The starting design was a 70-residue minibinder modelled against a molecular chaperone of the TorD family from Gammaproteobacteria.

Target sequence: MVAIFPLSNIDVISLFEGREVMHAPPWGSVYLDKEEVIFGDSTLRYRAFLVKQGITLDTGMREPEDQIGLILMAMSQLVENNKDIEEVKTLLREHLFPWCYRYFDLFEQHAESKSYQLLAQIARRWCQSLQQELDITAPKWPLYRYA

Starting design: QRRVGNASEAAIVDRLLAILRRFRFRASKKRPELSPRARSLARRFDRLVDVVDVVVDLAAREPDEEDDDD

Modelled complex:
């Protein structure tokens, strides 16, 4: 299954390239790589994992695949394809859980709406519950995005 | 440190929700039987999408009421 829900290339690129102040960027490489940029080394490692799994995320835009929504889409594709649970666990352990809790913290801290603060809390609990159910211990790598 | 307004995070959340809605597992009714573990994960995913959907609807209604301050 390829990704079939891209935003327009122009809209996504403008969103990413026009941001001067974004407290909670939703891309893994911003947290995992020293340079705090999209398309960092961790993005490339994630792309290699996706290729190995036969997953194609056709976004139709220059959005990196390690955007949290696209990672969740890749998880759903692994599940739909009945892949070995170890592949789902590898995706979560190596490409989501090392950084997503910092992302949820920053999102919650800077959300101006109580509903979006609640959304961050729900997403955090969802990830924690899933991590516990699958018995995943994520690496505690240094993170480079701070409050 | 400057604060980014809620609108840019809202746009990213809306994109996330649009992605998640397209991958609900309800369209897999003609699929071969998923393993018990895969079925459990699919249910967790679908419930997340449902909850996010509700919360985004709530967010769309709240900021105007606070500005009116009755």
């Amino acid at each position: 299954m390829v990704a079939i829900f891209p935003l327009s290339n122009i809209d996504v690129i403008s969103l990413f390239e026009g941001r001067e102040v974004m407290h909670a960027p939703p891309w893994g490489s911003v947290y995992l790589d020293k340079e705090e940029v999209i398309f960092g080394d961790s993005t490339l490692r994630y792309r290699a994992f996706l290729v190995k799994q036969g997953i194609t995320l056709d976004t139709g835009m220059r959005e990196p695949e390690d955007q949290i929504g696209l990672i969740l889409m890749a998880m759903s594709q692994l599940v739909e394809n009945n892949k070995d649970i170890e592949e789902v666990k590898t995706l979560l352990r190596e490409h989501l859980f090392p950084w997503c809790y910092r992302y949820f913290d920053l999102f919650e801290q800077h959300a101006e709406s109580k509903s979006y603060q609640l959304l961050a809390q729900i997403a955090r609990r969802w990830c924690q519950s899933l991590q516990q159910e699958l018995d995943i211990t994520a690496p505690k790598w240094p993170l480079y995005r701070y409050a | 440190q400057r604060r980014v307004g809620n609108a840019s995070e809202a746009a990213i959340v809306d994109r996330l929700l649009a992605i998640l809605r397209r991958f609900r597992f309800r369209a897999s009714k003609k699929r071969p039987e998923l393993s018990p573990r895969a079925r459990s994960l699919a249910r967790r995913f679908d419930r997340l999408v449902d909850v996010v959907d509700v919360v985004v609807d709530l967010a769309a209604r709240e900021p105007d009421e606070e500005d009116d301050d009755d």

Its first helix lay across target residues M22, P26, L70, M73, F107 and Y116. F25, in the second helix, rested on target S76, V79 and E80, while the third ran from target I85 past E133 and W126 to Y116. Every structure and binding outcome described here was computed, and none was measured.

## Step 1: F23D+V55W

F23D+V55W was predicted to bind far worse, and no reliable pose emerged. F23 had rested on target M73, and V55 on target S115 and L119. A charge against methionine or a bulky ring in valine's place could each have been responsible.

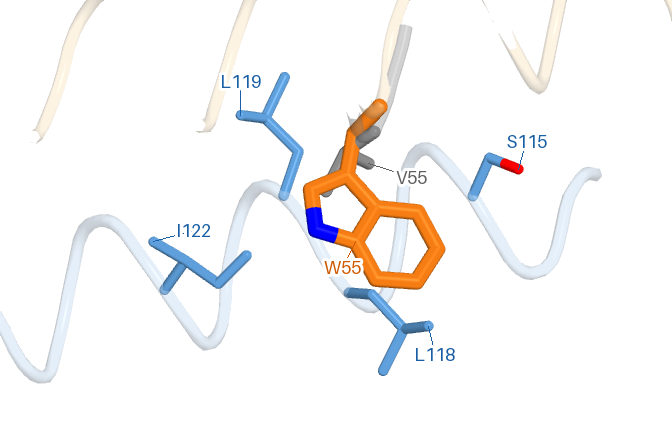
V55W beside target S115, L118, L119 and I122, with the old side chain gray, the new one orange and target residues blue. Throughout, dashed lines are the polar contacts of just the one model drawn; the text counts only contacts that most of the models share.

## Step 2: R22E

R22E reduced predicted binding. The first-helix arginine had no stable target contact, and glutamate only grazed target M73. The pose shifted, however: binder E62 gained a hydrogen bond to the target S115 backbone, while R3 and N6 lost contacts with target E112, and F25 with target S76. The cost probably came from this rearrangement.

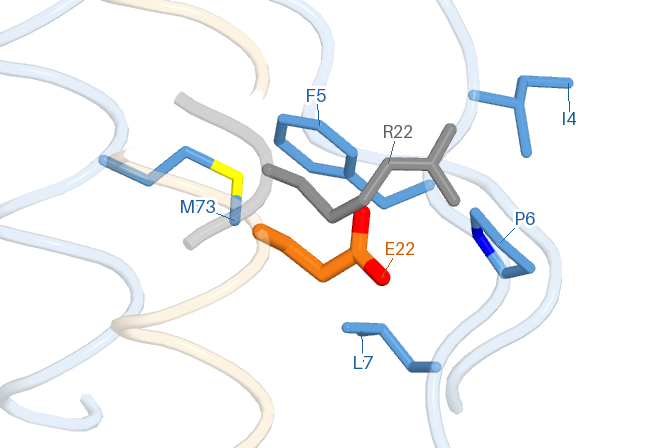
R22E with target F5, L7 and M73.

## Step 3: N6F

N6F left predicted binding essentially unchanged. Phenylalanine still lay against target E112, but this loop position's backbone hydrogen bond to it disappeared, as did binder R3's salt bridge. Neither link appeared essential, and the baseline stayed.

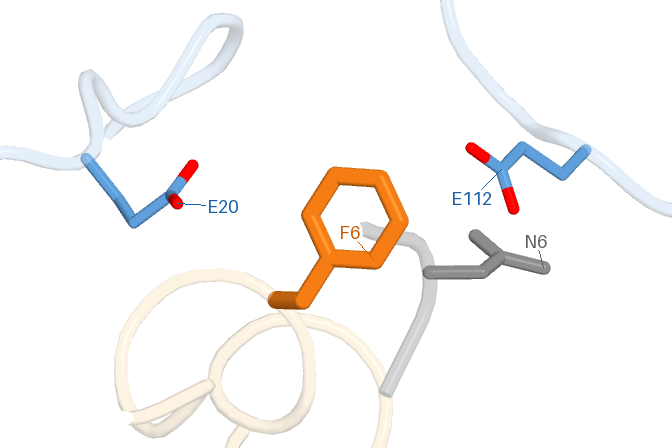
N6F near target E20 and E112, with the old binder laid onto the new pose.

## Step 4: I12Q

I12Q improved predicted binding and became the baseline. Isoleucine had touched target M22 and P26. Glutamine kept P26, reached F107 and hydrogen-bonded to the target's Y103 and A24 backbone. Satisfying these polar groups apparently outweighed losing binder R31's salt bridge to target E80 and V52's contact with target L119.

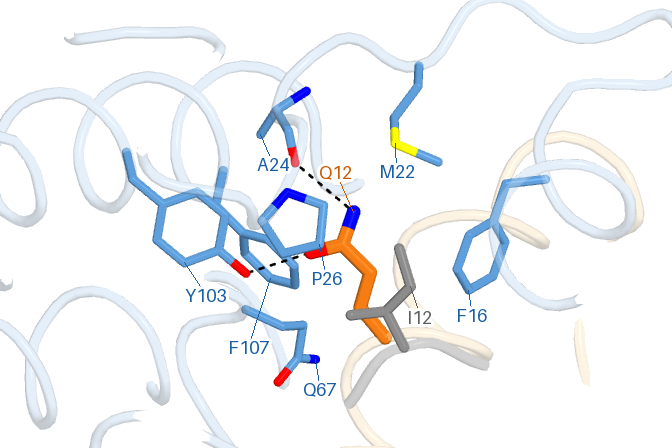
I12Q among target M22, A24, P26, Y103 and F107.

## Step 5: E9R

The predicted effect of E9R was strongly negative. Glutamate had lain against target F107 and A111, whereas arginine paired with target E112. Binder Q12 lost both its hydrogen bonds, and N6 lost its bond to the target E112 backbone. The new salt bridge seemed a poor exchange for the first helix's seating.

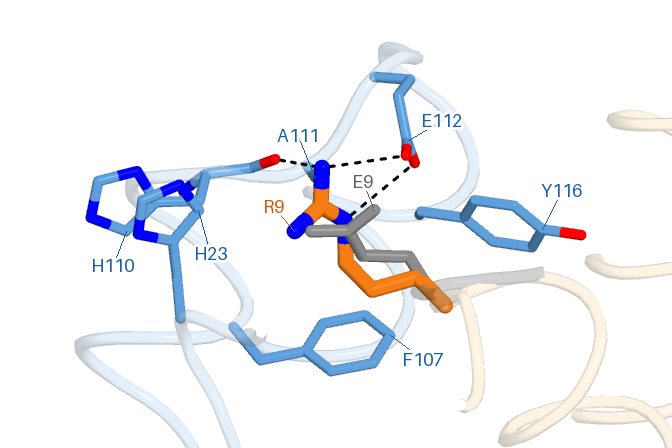
E9R with target F107, A111, E112 and Y116.

## Step 6: R3Q+Q12M

R3Q+Q12M was predicted to bind worse. Position 3 gave up only a marginal contact with target E112. Methionine at 12 touched target M22, P26 and W27 but could not reproduce glutamine's hydrogen bonds. Given step 4, that was the likelier cause, although the substitutions were not separated.

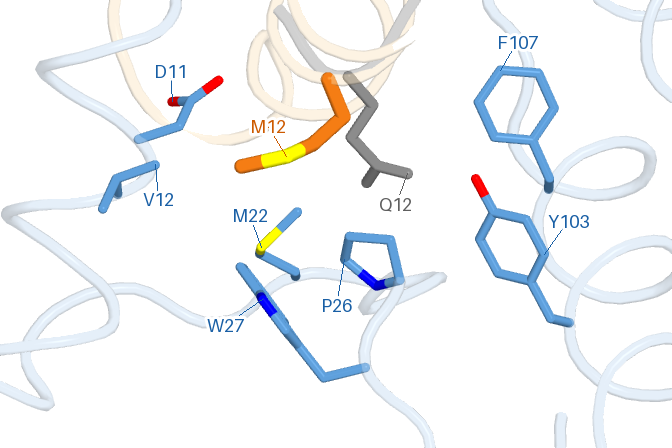
Q12M among target M22, P26, W27 and Y103.

## Step 7: R2V+L34V+S40R+E62T

Predicted binding fell sharply with R2V+L34V+S40R+E62T, which gave no dependable pose. R2 had lacked a stable contact, and L34 had only brushed target V79, E80 and N82. S40 had hydrogen-bonded to target E133, and E62 to target S113 and S115. Threonine may have been too short to replace E62, but no single cause could be assigned.

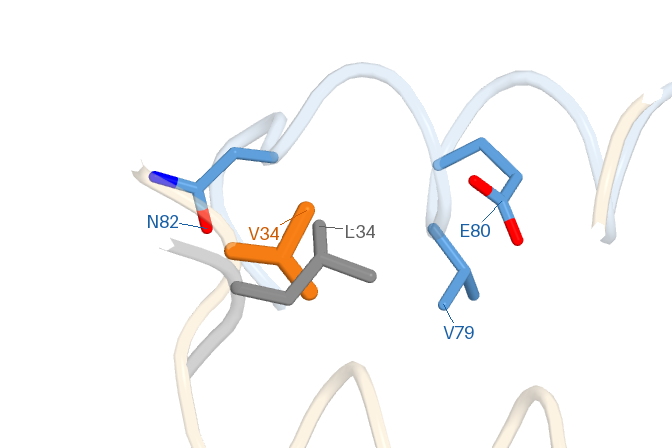
L34V beside target V79, E80 and N82.

## Step 8: L41F+R44Q+L48G+V51A

L41F+R44Q+L48G+V51A had a large negative predicted effect, leaving the pose uncertain. All four sat on the third helix's binding face. L41 had met target M75, V79 and L134, L48 target W126, and V51 target I122. R44 had hydrogen-bonded to target W126 and S129 and paired with E133. Removing that charge, shrinking two hydrophobic residues and enlarging another plausibly spoiled the fit.

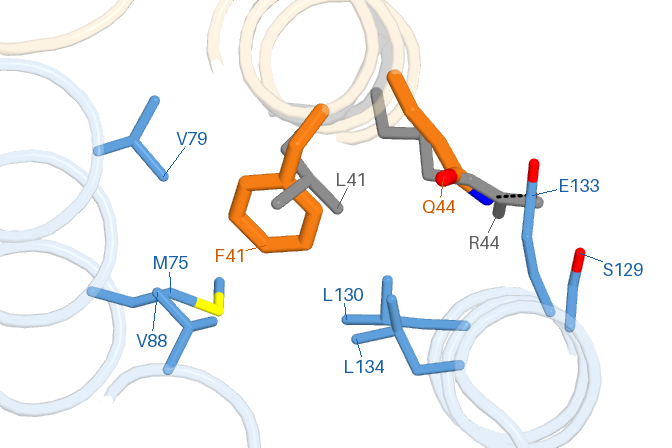
L41F and R44Q with target M75, V79, S129, E133 and L134.

## Step 9: S8E+S40R

S8E+S40R was predicted to bind better, and both were carried forward. S8 had barely reached the target, while glutamate lay on target M22 and hydrogen-bonded to the H23 and A24 backbone. At 40, a salt bridge replaced serine's hydrogen bond to target E133. Either longer side chain could have helped, and S40R alone seemed unlikely to explain step 7.

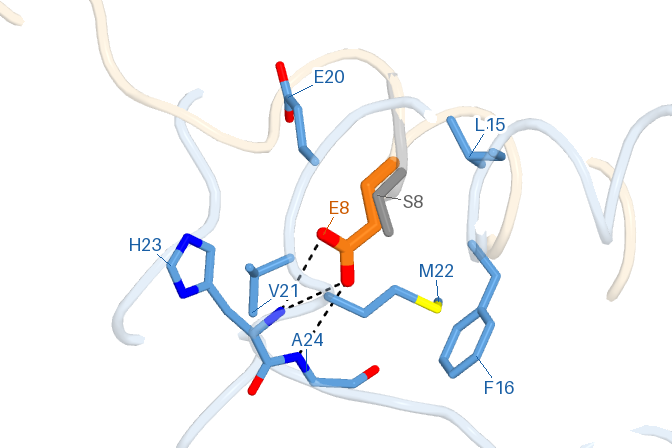
S8E beside target M22, H23 and A24.

## Step 10: E8F+R37F

With E8F+R37F, predicted binding was reduced. F8 touched target V21 and M22 but surrendered the backbone hydrogen bonds. F37, in the third helix, extended arginine's contact with target I85 to V88 and L134, while binder F45 lost target M75. The added hydrophobic contact apparently did not cover these losses.

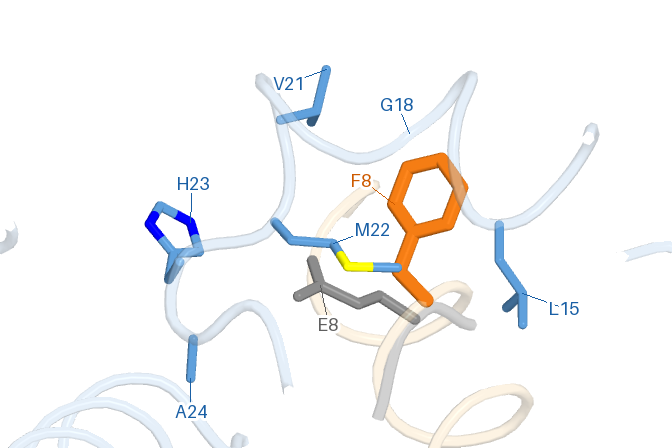
E8F beside target V21, M22, H23 and A24.

## Step 11: G5R+R15F+L34F+R37P

The predicted effect of G5R+R15F+L34F+R37P was positive, making this the new baseline. R5 formed a salt bridge with target E112 where glycine had no steady contact. Position 15 traded target M61 and a salt bridge to E63 for a largely hydrophobic patch at I10, Q67 and L70. F34 settled on target V79 and E80, which leucine had only skimmed, and P37 retained target I85. The gain could not be divided among the four.

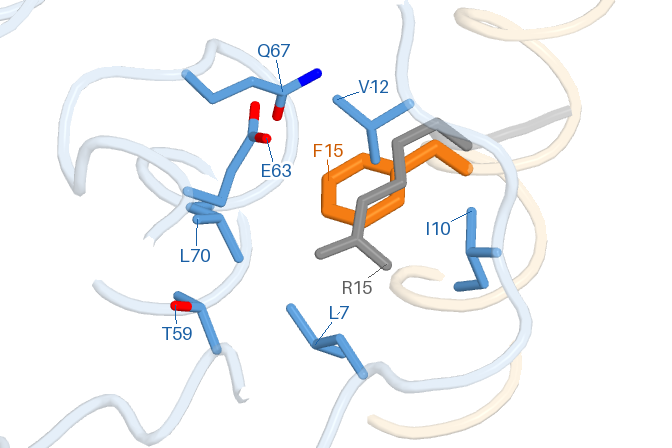
R15F with target I10, E63, Q67 and L70.

## Step 12: F25Y+F34T

F25Y+F34T greatly reduced predicted binding. Both phenylalanines had covered target V79 and E80, and neither replacement held a stable contact. Binder F23 also slipped off target M73 and Q77, and a new salt bridge from binder R26 to target E80 did not compensate. This patch seemed to prefer nonpolar rings to hydroxyl-bearing side chains.

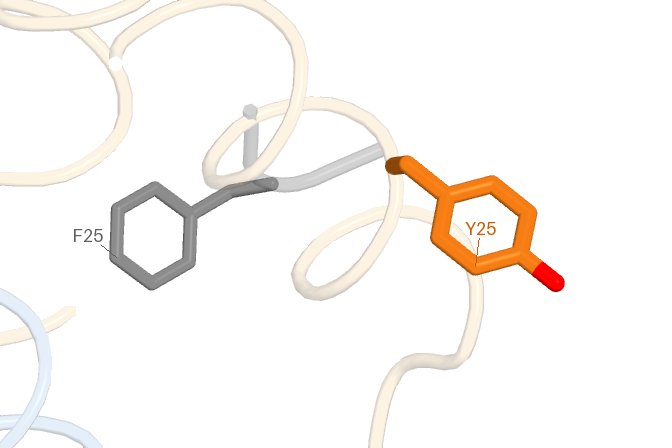
F25Y, with the old binder laid onto the new pose and no target residue drawn.

## Step 13: L58G

L58G was predicted to bind much worse. Leucine had only grazed target S115, so losing that contact hardly explained the drop. Glycine may have loosened the third helix's end: binder A59 lost target Y116 and E62 lost its hydrogen bond to target S113. The more distant F34 also left target E80.

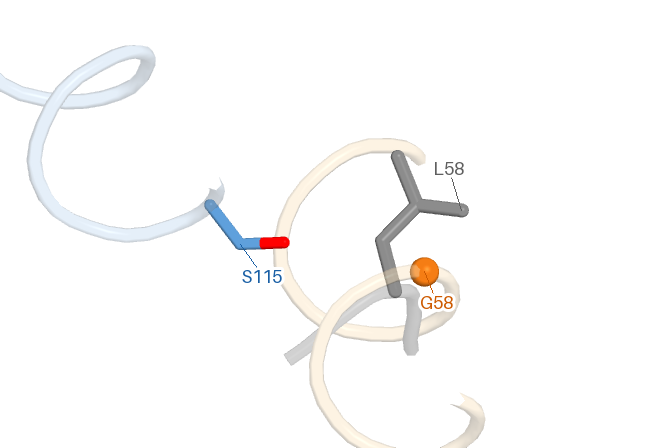
L58G beside target S115.

## Step 14: L48K+V52P

For L48K+V52P, the predicted effect was heavily negative, with no convincing pose. L48 had leaned on target W126, and V52 had lightly touched target L119. Lysine brought charge to a hydrophobic face and proline probably distorted the third helix; either could have sufficed.

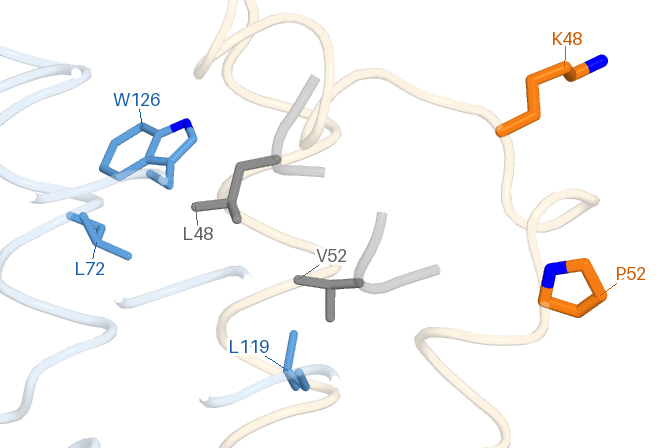
L48K and V52P with target L72, L119 and W126, the variant laid onto the earlier pose.

## Step 15: E8L+L16K+E33H+A59S

E8L+L16K+E33H+A59S left predicted binding far lower and the pose unresolved. E8 had contacted target M22 and A59 target Y116, while L16 had brushed target G69 and L72, and E33 target N82. Lysine facing a nonpolar surface at 16 was a plausible cause, though not an isolated one.

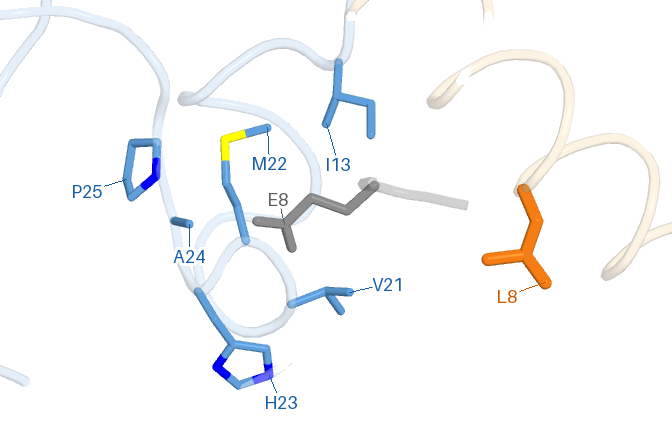
E8L near target V21, M22 and H23, the variant laid onto the earlier pose.

## Step 16: E33A

Predicted binding was about the same with E33A, which was not kept. Both side chains made only glancing contact with target N82, suggesting that this loop charge contributed little.

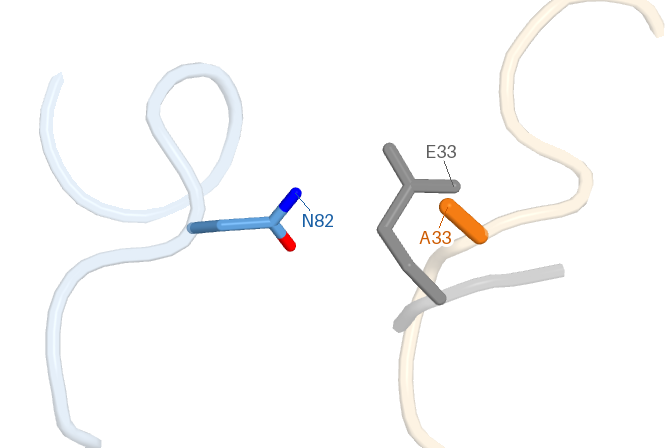
E33A beside target N82.

## Step 17: A10L+V13I+F15P+L41M

A10L+V13I+F15P+L41M was predicted to bind far worse, and no trustworthy pose was found. A10 had sat against target Y116, V13 against target Y116 and L119, and L41 against target V79 and V88. Larger side chains may have crowded these sites, while proline removed F15's ring from target I10, Q67 and L70 and probably disrupted the first helix.

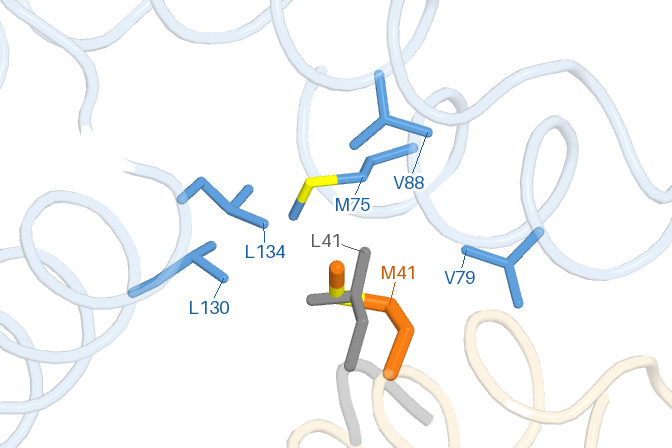
L41M among target M75, V79, V88 and L134.

## What the predictions favored

The best design came from step 11 and carried G5R+S8E+I12Q+R15F+L34F+R37P+S40R. It was predicted to bind far better than the start, with a confidently modelled interface.

Final design: QRRVRNAEEAAQVDFLLAILRRFRFRASKKRPEFSPPARRLARRFDRLVDVVDVVVDLAAREPDEEDDDD

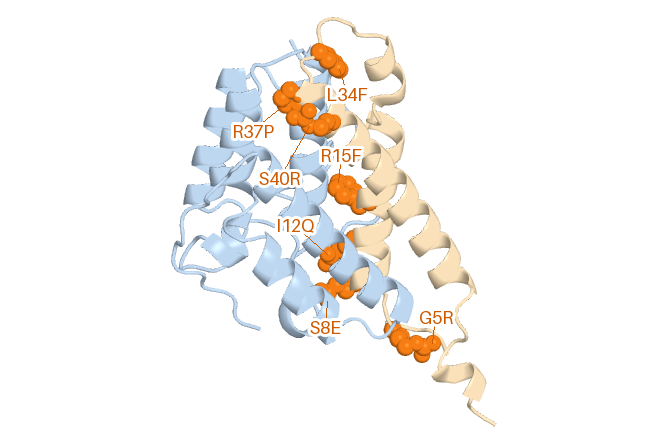
The whole final complex, with the target pale blue, the binder pale orange and side chains that differ from the start as orange spheres.

The predictions favored a broad hydrophobic face. Binder F15, I19, L20, F23 and F45 covered the target surface from L70 to S76, while F25, F34 and L41 gathered around target V79. Binder L48 and V51 met target W126 and I122, and the compact A10, V13, V55 and A59 fitted around target Y116 and L119.

Polar side chains were favored where they had specific partners. The clearest was glutamine at 12, bonding to the target's Y103 and A24 backbone. With less isolated evidence, the models supported R40 and R44 at target E133, R5 at target E112, E8 beside target M22, and E62 at target S113 and S115.

Binder positions 6 and 33 tolerated the single substitutions tried. The predictions argued against arginine at 9, glutamate at 22 and glycine at 58. Combined substitutions also cautioned against charges on the hydrophobic face, hydroxyl-bearing replacements at 25 and 34, and proline in the middle of a helix.